# Mutations in a minibinder against a GreA/GreB C-terminal domain protein

The target was a bacterial transcription elongation factor GreA/GreB C-terminal domain-containing protein.

Target sequence: MGYFLEKDMAVLEARIQETIEKLRKVGTELRTAVTQSSETWHDNFGFENAQQQARLLGQRLQDLEHIRKNATIIPLPKNVITVAIGHTVTVRDLETNSIQTFQIGSHITFTKNTISYASPLGALFLGKGIGQQIKGMIGSKEREFKVIEIW

Starting binder sequence: MSSDYSLNVAFQLEDLMLEGFEVLEEMNEDTQQFFDKLLDFQKSVKAGNIEKMRELLKDIIEMARELAKKGDEEFKEVLRKLVDLMREIVENQ

The two are predicted to dock like this:
């Protein structure tokens, strides 16, 4: 079960359609190559390229459709008191003292400067308030941040 | 298992792999083997198999280095992005 903002669901649908179209094109290309080729399989690296693409795209489509089927649409947050899905946050990385700004996005996101609420980093900030210092493990490293602003 | 994050990064990896197929002028045995390794790495990411990811990454970096010696600038840039992303994926496990 994954939570999606309505706008992110639209992006997911577009990615599914894009994947379907790419897979259709690659599939047509493979069928044409097979019917035209006699025994030059060894010399047909274009066919092998298309085959690899078909495998990758097929699995991608299966994953995206599974995500869509299990998606739950949620509304945009109503206030900026605690970090929620859809908020933009500005944080200070207390280890490097750098300032970072990103959106807490839906379960799956394809948008720049957006991290999924389900990612290790996104999960650290969900539910946190302005001024709160947060420690958590990102991979094998302990990271520490401070929430500066919620939009 | 934390497969939700793994799928996010796997989709990013897929985008770069597709870019690689698109900019590659000529598929040959070396590029074929390289992309097969990338597919194995992506599978390990989706499975959350960190040990396999590290093992494959070592091989992939060496293959990318060899391919970069003969690749054009577009493919070299895709190779760089792929390696950088895979390192980030392994590091964040």
């Amino acid at each position: 079960m994954g939570y999606f903002l309505e706008k992110d669901m639209a992006v997911l649908e577009a990615r599914i359609q894009e994947t379907i179209e790419k897979l259709r094109k690659v599939g047509t290309e493979l069928r044409t190559a097979v019917t035209q080729s006699s025994e030059t399989w060894h010399d047909n690296f274009g066919f092998e390229n298309a085959q690899q693409q078909a495998r990758l795209l097929g699995q991608r489509l299966q994953d995206l459709e599974h995500i869509r089927k299990n998606a739950t649409i949620i509304p945009l947050p109503k206030n900026v008191i605690t970090v929620a899905i859809g908020h933009t946050v500005t944080v200070r990385d207390l280890e490097t003292n750098s300032i970072q700004t990103f959106q807490i996005g839906s379960h799956i996101t394809f948008t720049k400067n957006t991290i999924s609420y389900a990612s290790p980093l996104g999960a650290l900030f969900l539910g946190k308030g302005i001024g709160q210092q947060i420690k958590g493990m990102i991979g094998s490293k302990e990271r520490e941040f401070k929430v500066i602003e919620i939009w | 298992m934390s497969s939700d994050y793994s799928l996010n990064v796997a989709f990013q990896l897929e985008d770069l792999m597709l870019e690689g197929f698109e900019v590659l002028e000529e598929m040959n045995e070396d590029t074929q083997q390289f992309f097969d390794k990338l597919l194995d790495f992506q599978k390990s990411v989706k499975a959350g198999n960190i040990e396999k990811m590290r093992e494959l990454l070592k091989d992939i970096i060496e293959m990318a280095r060899e391919l970069a010696k003969k690749g054009d600038e577009e493919f070299k840039e895709v190779l760089r992005k792929l390696v950088d992303l895979m390192r980030e994926i392994v590091e964040n496990q």

All structures here were modeled, and every effect on binding is a prediction, not a measurement.

## Round 1: F21→L

There was reason to expect that the binder mutation F21→L made binding neither stronger nor weaker. Like phenylalanine, leucine at this helix 1 position lay against target N49, Q52 and Q53, and it added a backbone hydrogen bond to N49. An aromatic ring therefore seemed dispensable here. The starting design remained the current lead.

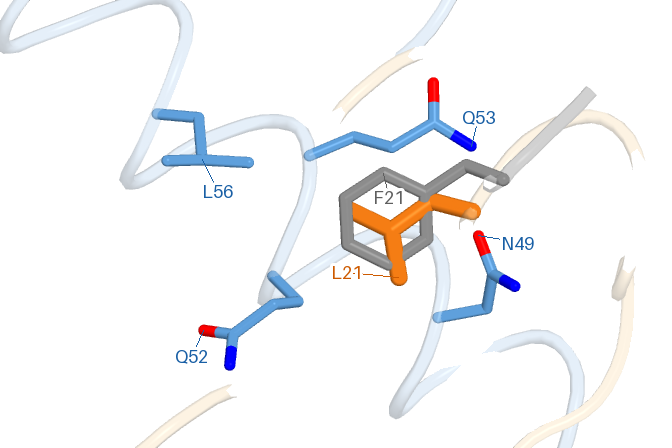
F21→L beside target N49, Q52, Q53 and L56, with the old side chain gray, the new one orange and target residues blue. Dashes in these pictures mark polar contacts in a single prediction; the text goes by what most predictions agree on, which may be fewer bonds.

## Round 2: N8→E

Relative to the current lead, N8→E was predicted to bind worse. In helix 1, N8 had hydrogen-bonded to the backbone of target H107 and T109 and rested against I108, whereas glutamate only grazed this loop. Its greater length and lack of a side-chain hydrogen-bond donor may explain the poor fit. N8 was retained.

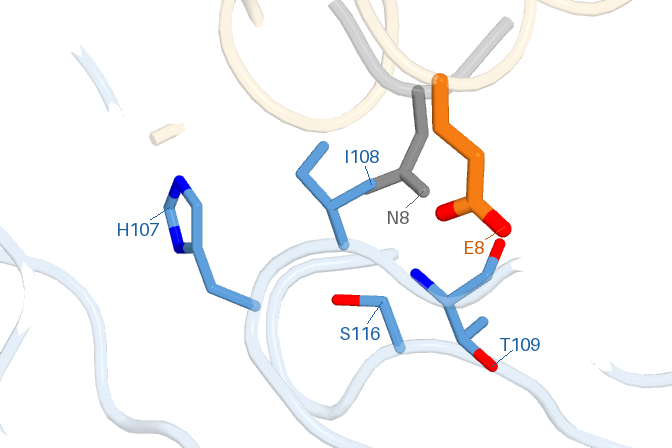
N8→E with target H107, I108, T109 and S116.

## Round 3: M17→Q

The computed result for M17→Q was weaker binding. Both side chains reached from helix 1 to target L56, but a polar amide was presumably a poorer partner for leucine than methionine had been. Binder F11 also lost contact with target R60 and F110. The mutation was dropped.

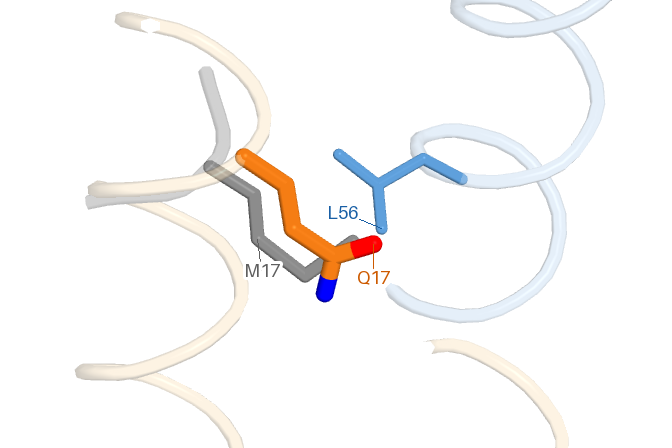
M17→Q next to target L56.

## Round 4: D4→Q + Y5→F + N28→S

As for D4→Q + Y5→F + N28→S, the modeled binder ended up binding worse. Near the start of helix 1, Q4 preserved a hydrogen bond to target H107, but F5 did not maintain the tyrosine's contacts with target S119 and P120. The loop position 28 had little contact to lose. Binder N8 also lost its bond to the H107 backbone. No single mutation could be blamed, and none was kept.

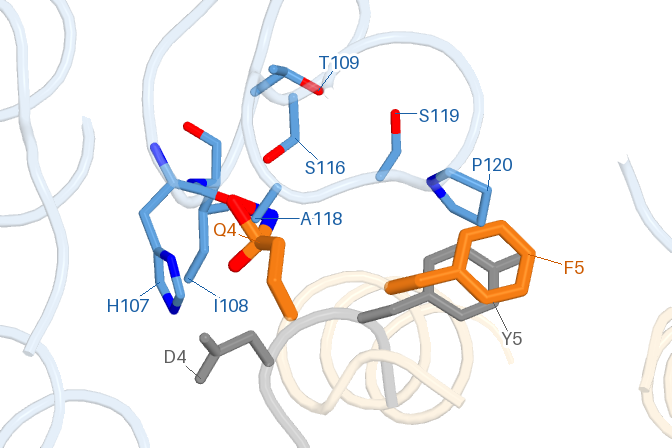
D4→Q and Y5→F near target H107, I108, S119 and P120.

## Round 5: Y5→N

In the presence of Y5→N, predicted binding appeared diminished. Asparagine hydrogen-bonded to target S116 and the H107 backbone and still touched S119, but it gave up P120, while binder D4 lost its hold on H107. The new polar bonds apparently did not make up for these losses, so Y5 stayed.

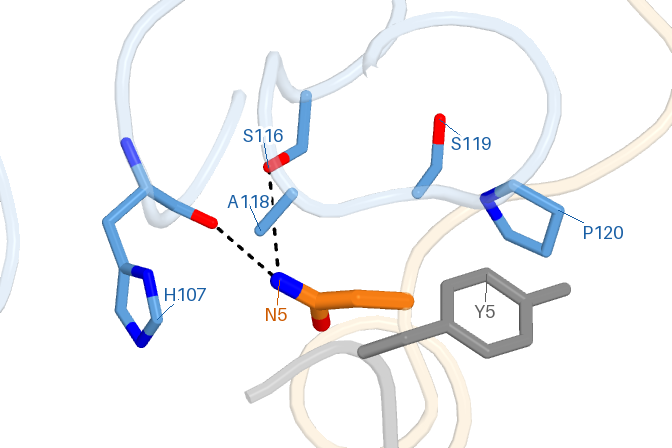
Y5→N among target H107, S116, A118, S119 and P120.

## Round 6: L7→K + F21→Y + E91→Q

With L7→K + F21→Y + E91→Q, predicted binding went down. Position 7 in helix 1 was marginal to the interface with either side chain. Y21 remained against target N49 and Q53 and hydrogen-bonded to Q52, while neutral Q91 in helix 4 forfeited the glutamate's salt bridge with target K141. That loss may have contributed, but it was not isolated. The set was discarded.

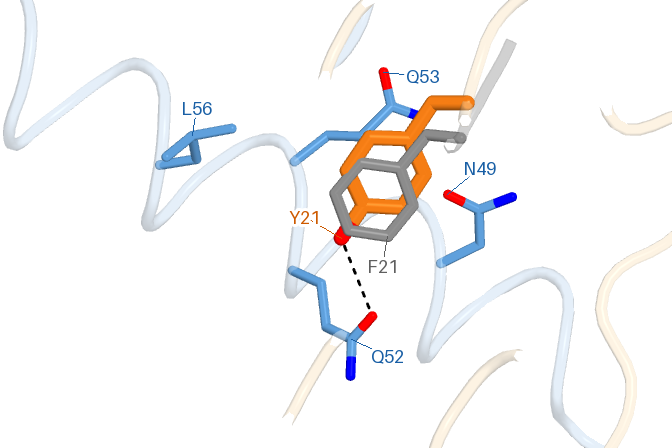
F21→Y with target N49, Q52, Q53 and L56.

## Round 7: F11→L + M27→F + Q32→Y

There was reason to expect that F11→L + M27→F + Q32→Y strengthened binding. In helix 1, L11 kept the hydrophobic contacts with target L64, I67 and I108 while relinquishing R60, D63 and F110. In the loop, F27 retained target N49 but not F45. In helix 2, Y32 lay across target F45, E48 and Q52, without the glutamine's hydrogen bond to E48.

Binder L7 and L18 also gained contacts with target I67 and R60, respectively. Better nonpolar fit may have outweighed the loss of several polar interactions, although no one mutation could be credited. This design became the current lead.

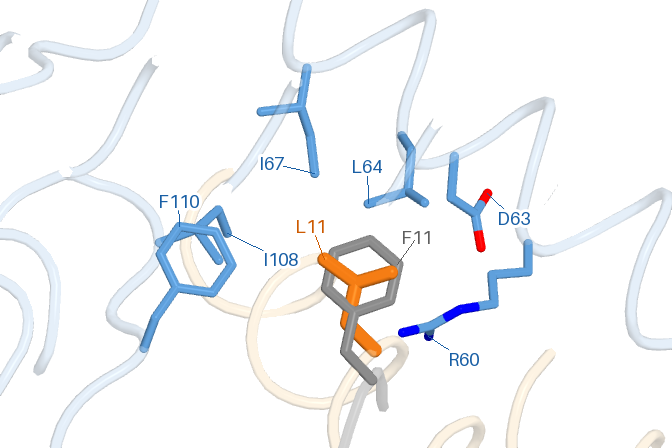
F11→L among target R60, D63, L64, I67, I108 and F110.

## Round 8: L39→F

Relative to the current lead, L39→F was predicted to bind about the same. The larger helix 2 side chain extended its reach from target L56 to Q52 and R55, and binder Q42 gained a hydrogen bond to target Q59. The site seemed to tolerate extra bulk without rewarding it, and L39 was retained.

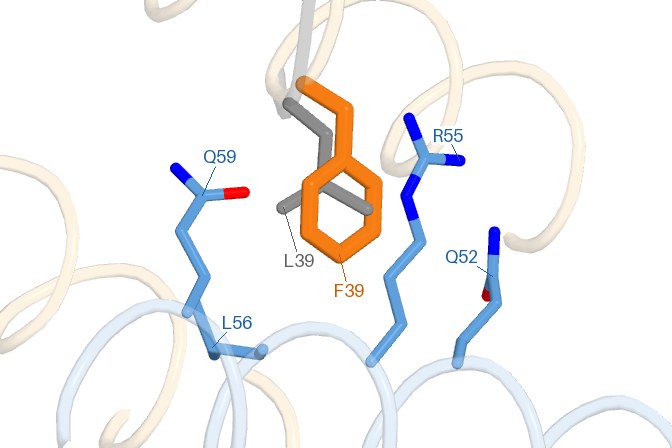
L39→F beside target Q52, R55, L56 and Q59.

## Round 9: F27→H

Weaker binding was computed for F27→H. Either ring in this loop rested against target N49. Elsewhere, binder D15 regained a salt bridge with target R15, while binder D4 lost its backbone hydrogen bond to target H107. Histidine's greater polarity may have mattered, but the contacts gave no clear explanation. F27 stayed.

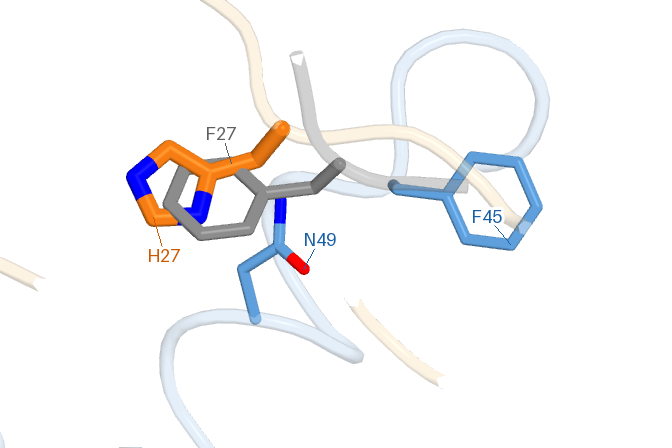
F27→H near target F45 and N49.

## Round 10: E14→R + M17→L + E91→I

As for E14→R + M17→L + E91→I, the binder ended up with far worse predicted binding and could not be placed reliably on the target. Previously, E14 in helix 1 had formed a salt bridge with target R60, M17 had touched target L56, and E91 had only skimmed target G139. Repulsion between the new arginine and R60 was a plausible but unisolated cause. None of the mutations was carried forward.

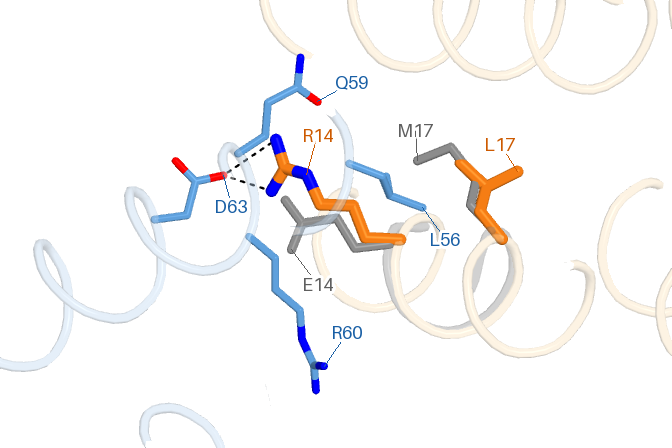
E14→R and M17→L with target L56, Q59, R60 and D63.

## Round 11: D4→E + D15→E + F35→R

In the presence of D4→E + D15→E + F35→R, modeled binding appeared reduced. In helix 1, E4 and E15 reproduced the aspartates' interactions with target H107 and R60, respectively. In helix 2, R35 kept the phenylalanine's contact with target Q52 and added hydrogen bonds to N49 and Q52. However, binder L7, L18 and F21 lost contact with target D63, R60 and N49, respectively, suggesting looser seating of helix 1. The current lead was unchanged.

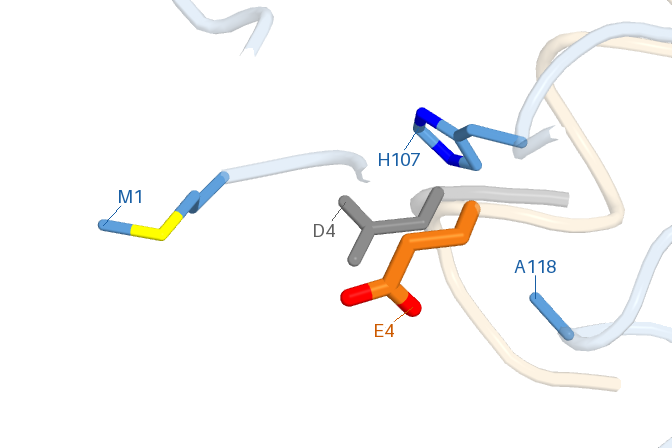
D4→E near target M1, H107 and A118.

## Round 12: E14→D

With E14→D, predicted binding stayed essentially level. The shorter acid no longer reached target L56, but it kept the salt bridge with R60 and remained near the like-charged D63. Charge seemed to matter more than length at this position. E14 was kept.

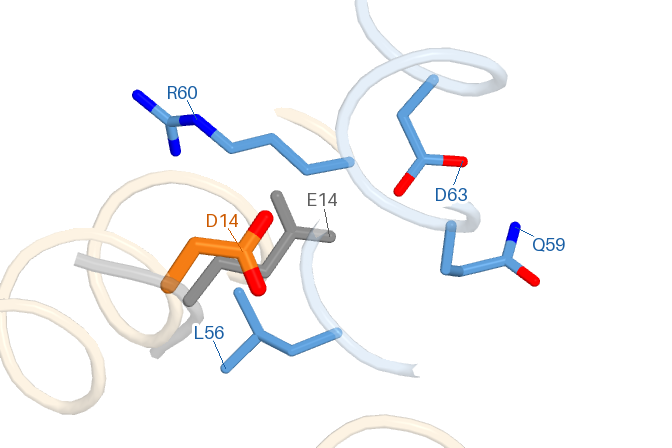
E14→D with target L56, Q59, R60 and D63.

## Round 13: L11→D

There was reason to expect that L11→D weakened binding. Aspartate formed salt bridges with target R15 and R60 and touched F110, but it abandoned L64, I67 and I108. The ion pairs probably could not repay the cost of leaving this hydrophobic patch and partly desolvating a charge. L11 was retained.

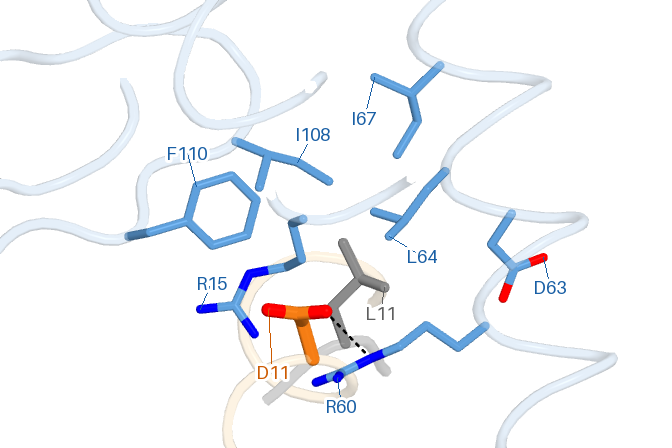
L11→D among target R15, R60, L64, I67, I108 and F110.

## Round 14: D4→E

Relative to the current lead, D4→E alone was predicted to bind better. Glutamate preserved the contact and backbone hydrogen bond with target H107, and it also reached Y117 and A118, hydrogen-bonding to Y117. The extra methylene plausibly supplied the necessary reach. These additional contacts had been absent in round 11, where the accompanying mutations apparently masked the benefit. This design became the current lead.

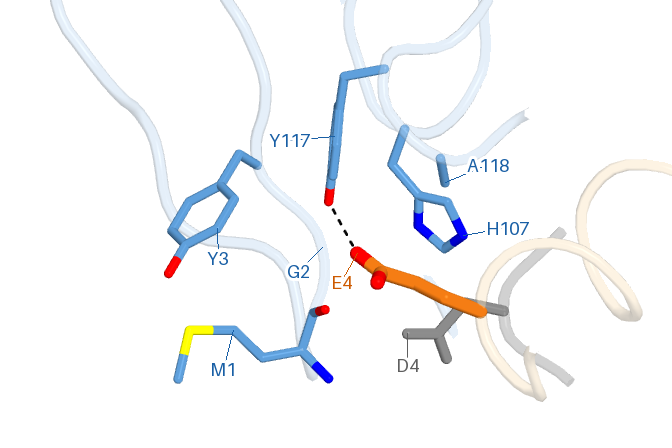
D4→E with target M1, G2, Y3, H107, Y117 and A118.

## Round 15: E4→N

For E4→N, the computed outcome was weaker binding. The shorter, neutral side chain hydrogen-bonded to target H107 but lost Y117 and A118, and binder Y5 also slipped off A118. This was consistent with a need for glutamate's reach, though its charge may have counted too. E4 stayed.

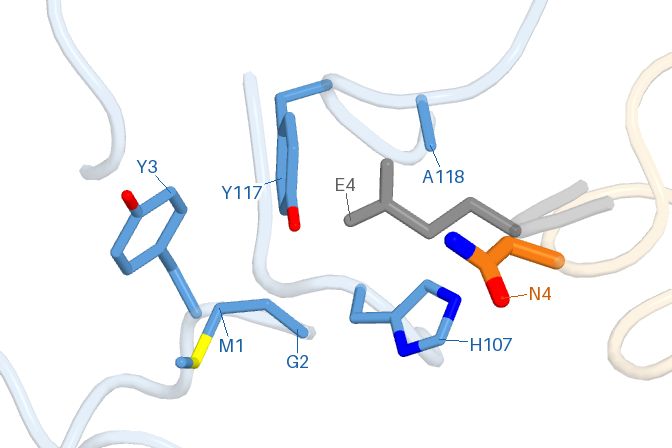
E4→N with target H107, Y117 and A118.

## Round 16: L11→M

As for L11→M, the modeled binder ended up binding far worse. Methionine touched the same target residues as leucine, namely L64, I67 and I108. Elsewhere, binder E4 lost target Y117 and binder Y32 lost target F45. The longer, unbranched side chain may have shifted the binder, but the contacts did not fully explain so large a decline. The mutation was dropped.

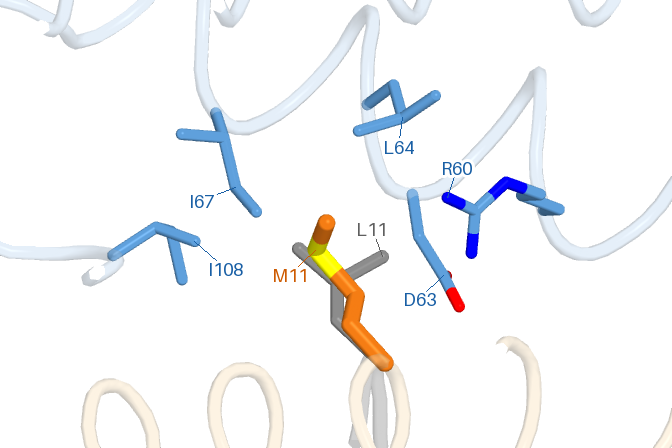
L11→M among target R60, D63, L64, I67 and I108.

## Round 17: E4→R

In the presence of E4→R, predicted binding appeared weaker. Arginine still touched target H107, but it hydrogen-bonded to the backbone of target M1 and left Y117 and A118. Length alone thus seemed insufficient, and the site probably also preferred a negative charge or hydrogen-bond acceptor. E4 was again retained.

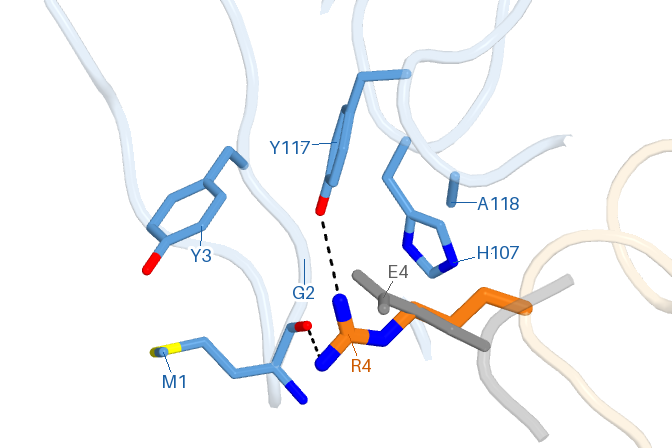
E4→R near target M1, H107, Y117 and A118.

## Round 18: N92→L

With N92→L, predicted binding went up. At the end of helix 4, asparagine had hydrogen-bonded to the backbone of target G139, whereas leucine settled against target P120, which binder Y5 also touched. Covering the nonpolar proline ring was probably worth more than a peripheral hydrogen bond. The mutation was kept.

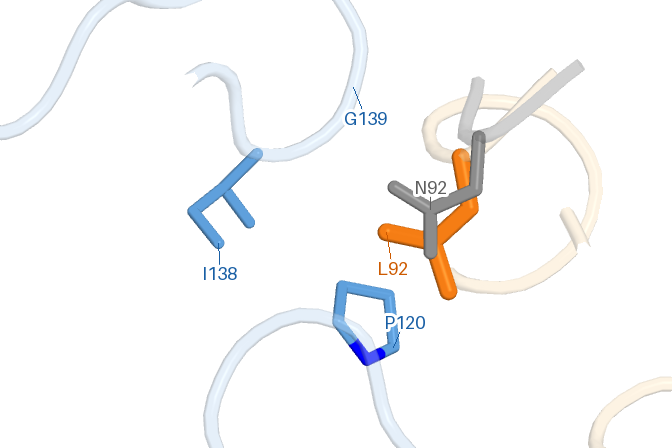
N92→L beside target P120, I138 and G139.

## Final design

The best design overall came from round 18 and carried D4→E + F11→L + M27→F + Q32→Y + N92→L. It was predicted to bind far better than the starting design, with a confidently modeled interface.

Final binder sequence: MSSEYSLNVALQLEDLMLEGFEVLEEFNEDTYQFFDKLLDFQKSVKAGNIEKMRELLKDIIEMARELAKKGDEEFKEVLRKLVDLMREIVELQ

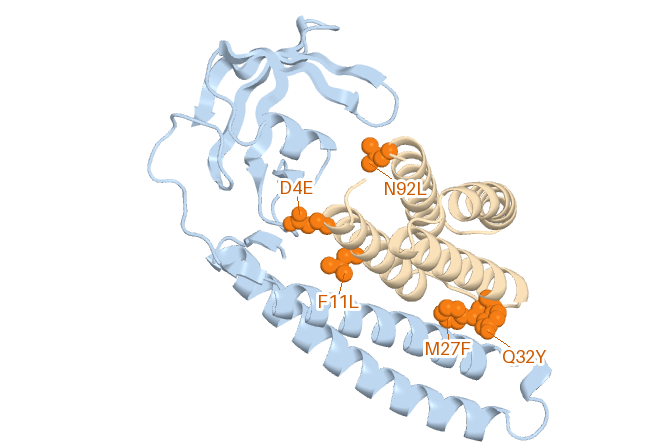
The final complex, with the target pale blue, the binder pale orange and side chains that differ from the start shown as orange spheres.

## What the predictions favored

Binder helix 1 carried most of the interface. Against the target's loops, the predictions favored glutamate at binder position 4 to span H107, Y117 and A118, and asparagine at 8 to bond to the H107 backbone. Tyrosine at 5 and leucine at 92 covered target P120. Leucine at 11 suited the patch formed by target L64, I67 and I108, although its advantage over phenylalanine was never isolated.

Along the target's helical face, the favored designs placed acids at binder positions 14 and 15 opposite R60, with either length tolerated at 14, and nonpolar side chains at 17, 18 and 39 around L56. Leucine and phenylalanine served about equally at 21 and 39. Binder F27 and Y32, introduced together with L11, covered target N49, E48 and Q52.

The predictions disfavored methionine or aspartate at binder position 11, asparagine or arginine at 4, glutamate at 8, and the more polar replacements at 5, 17 and 27. Arginine at 14 was suspect, though tested only in combination. In general, new hydrogen bonds or salt bridges were not favored when they came at the expense of well-fitted nonpolar contacts.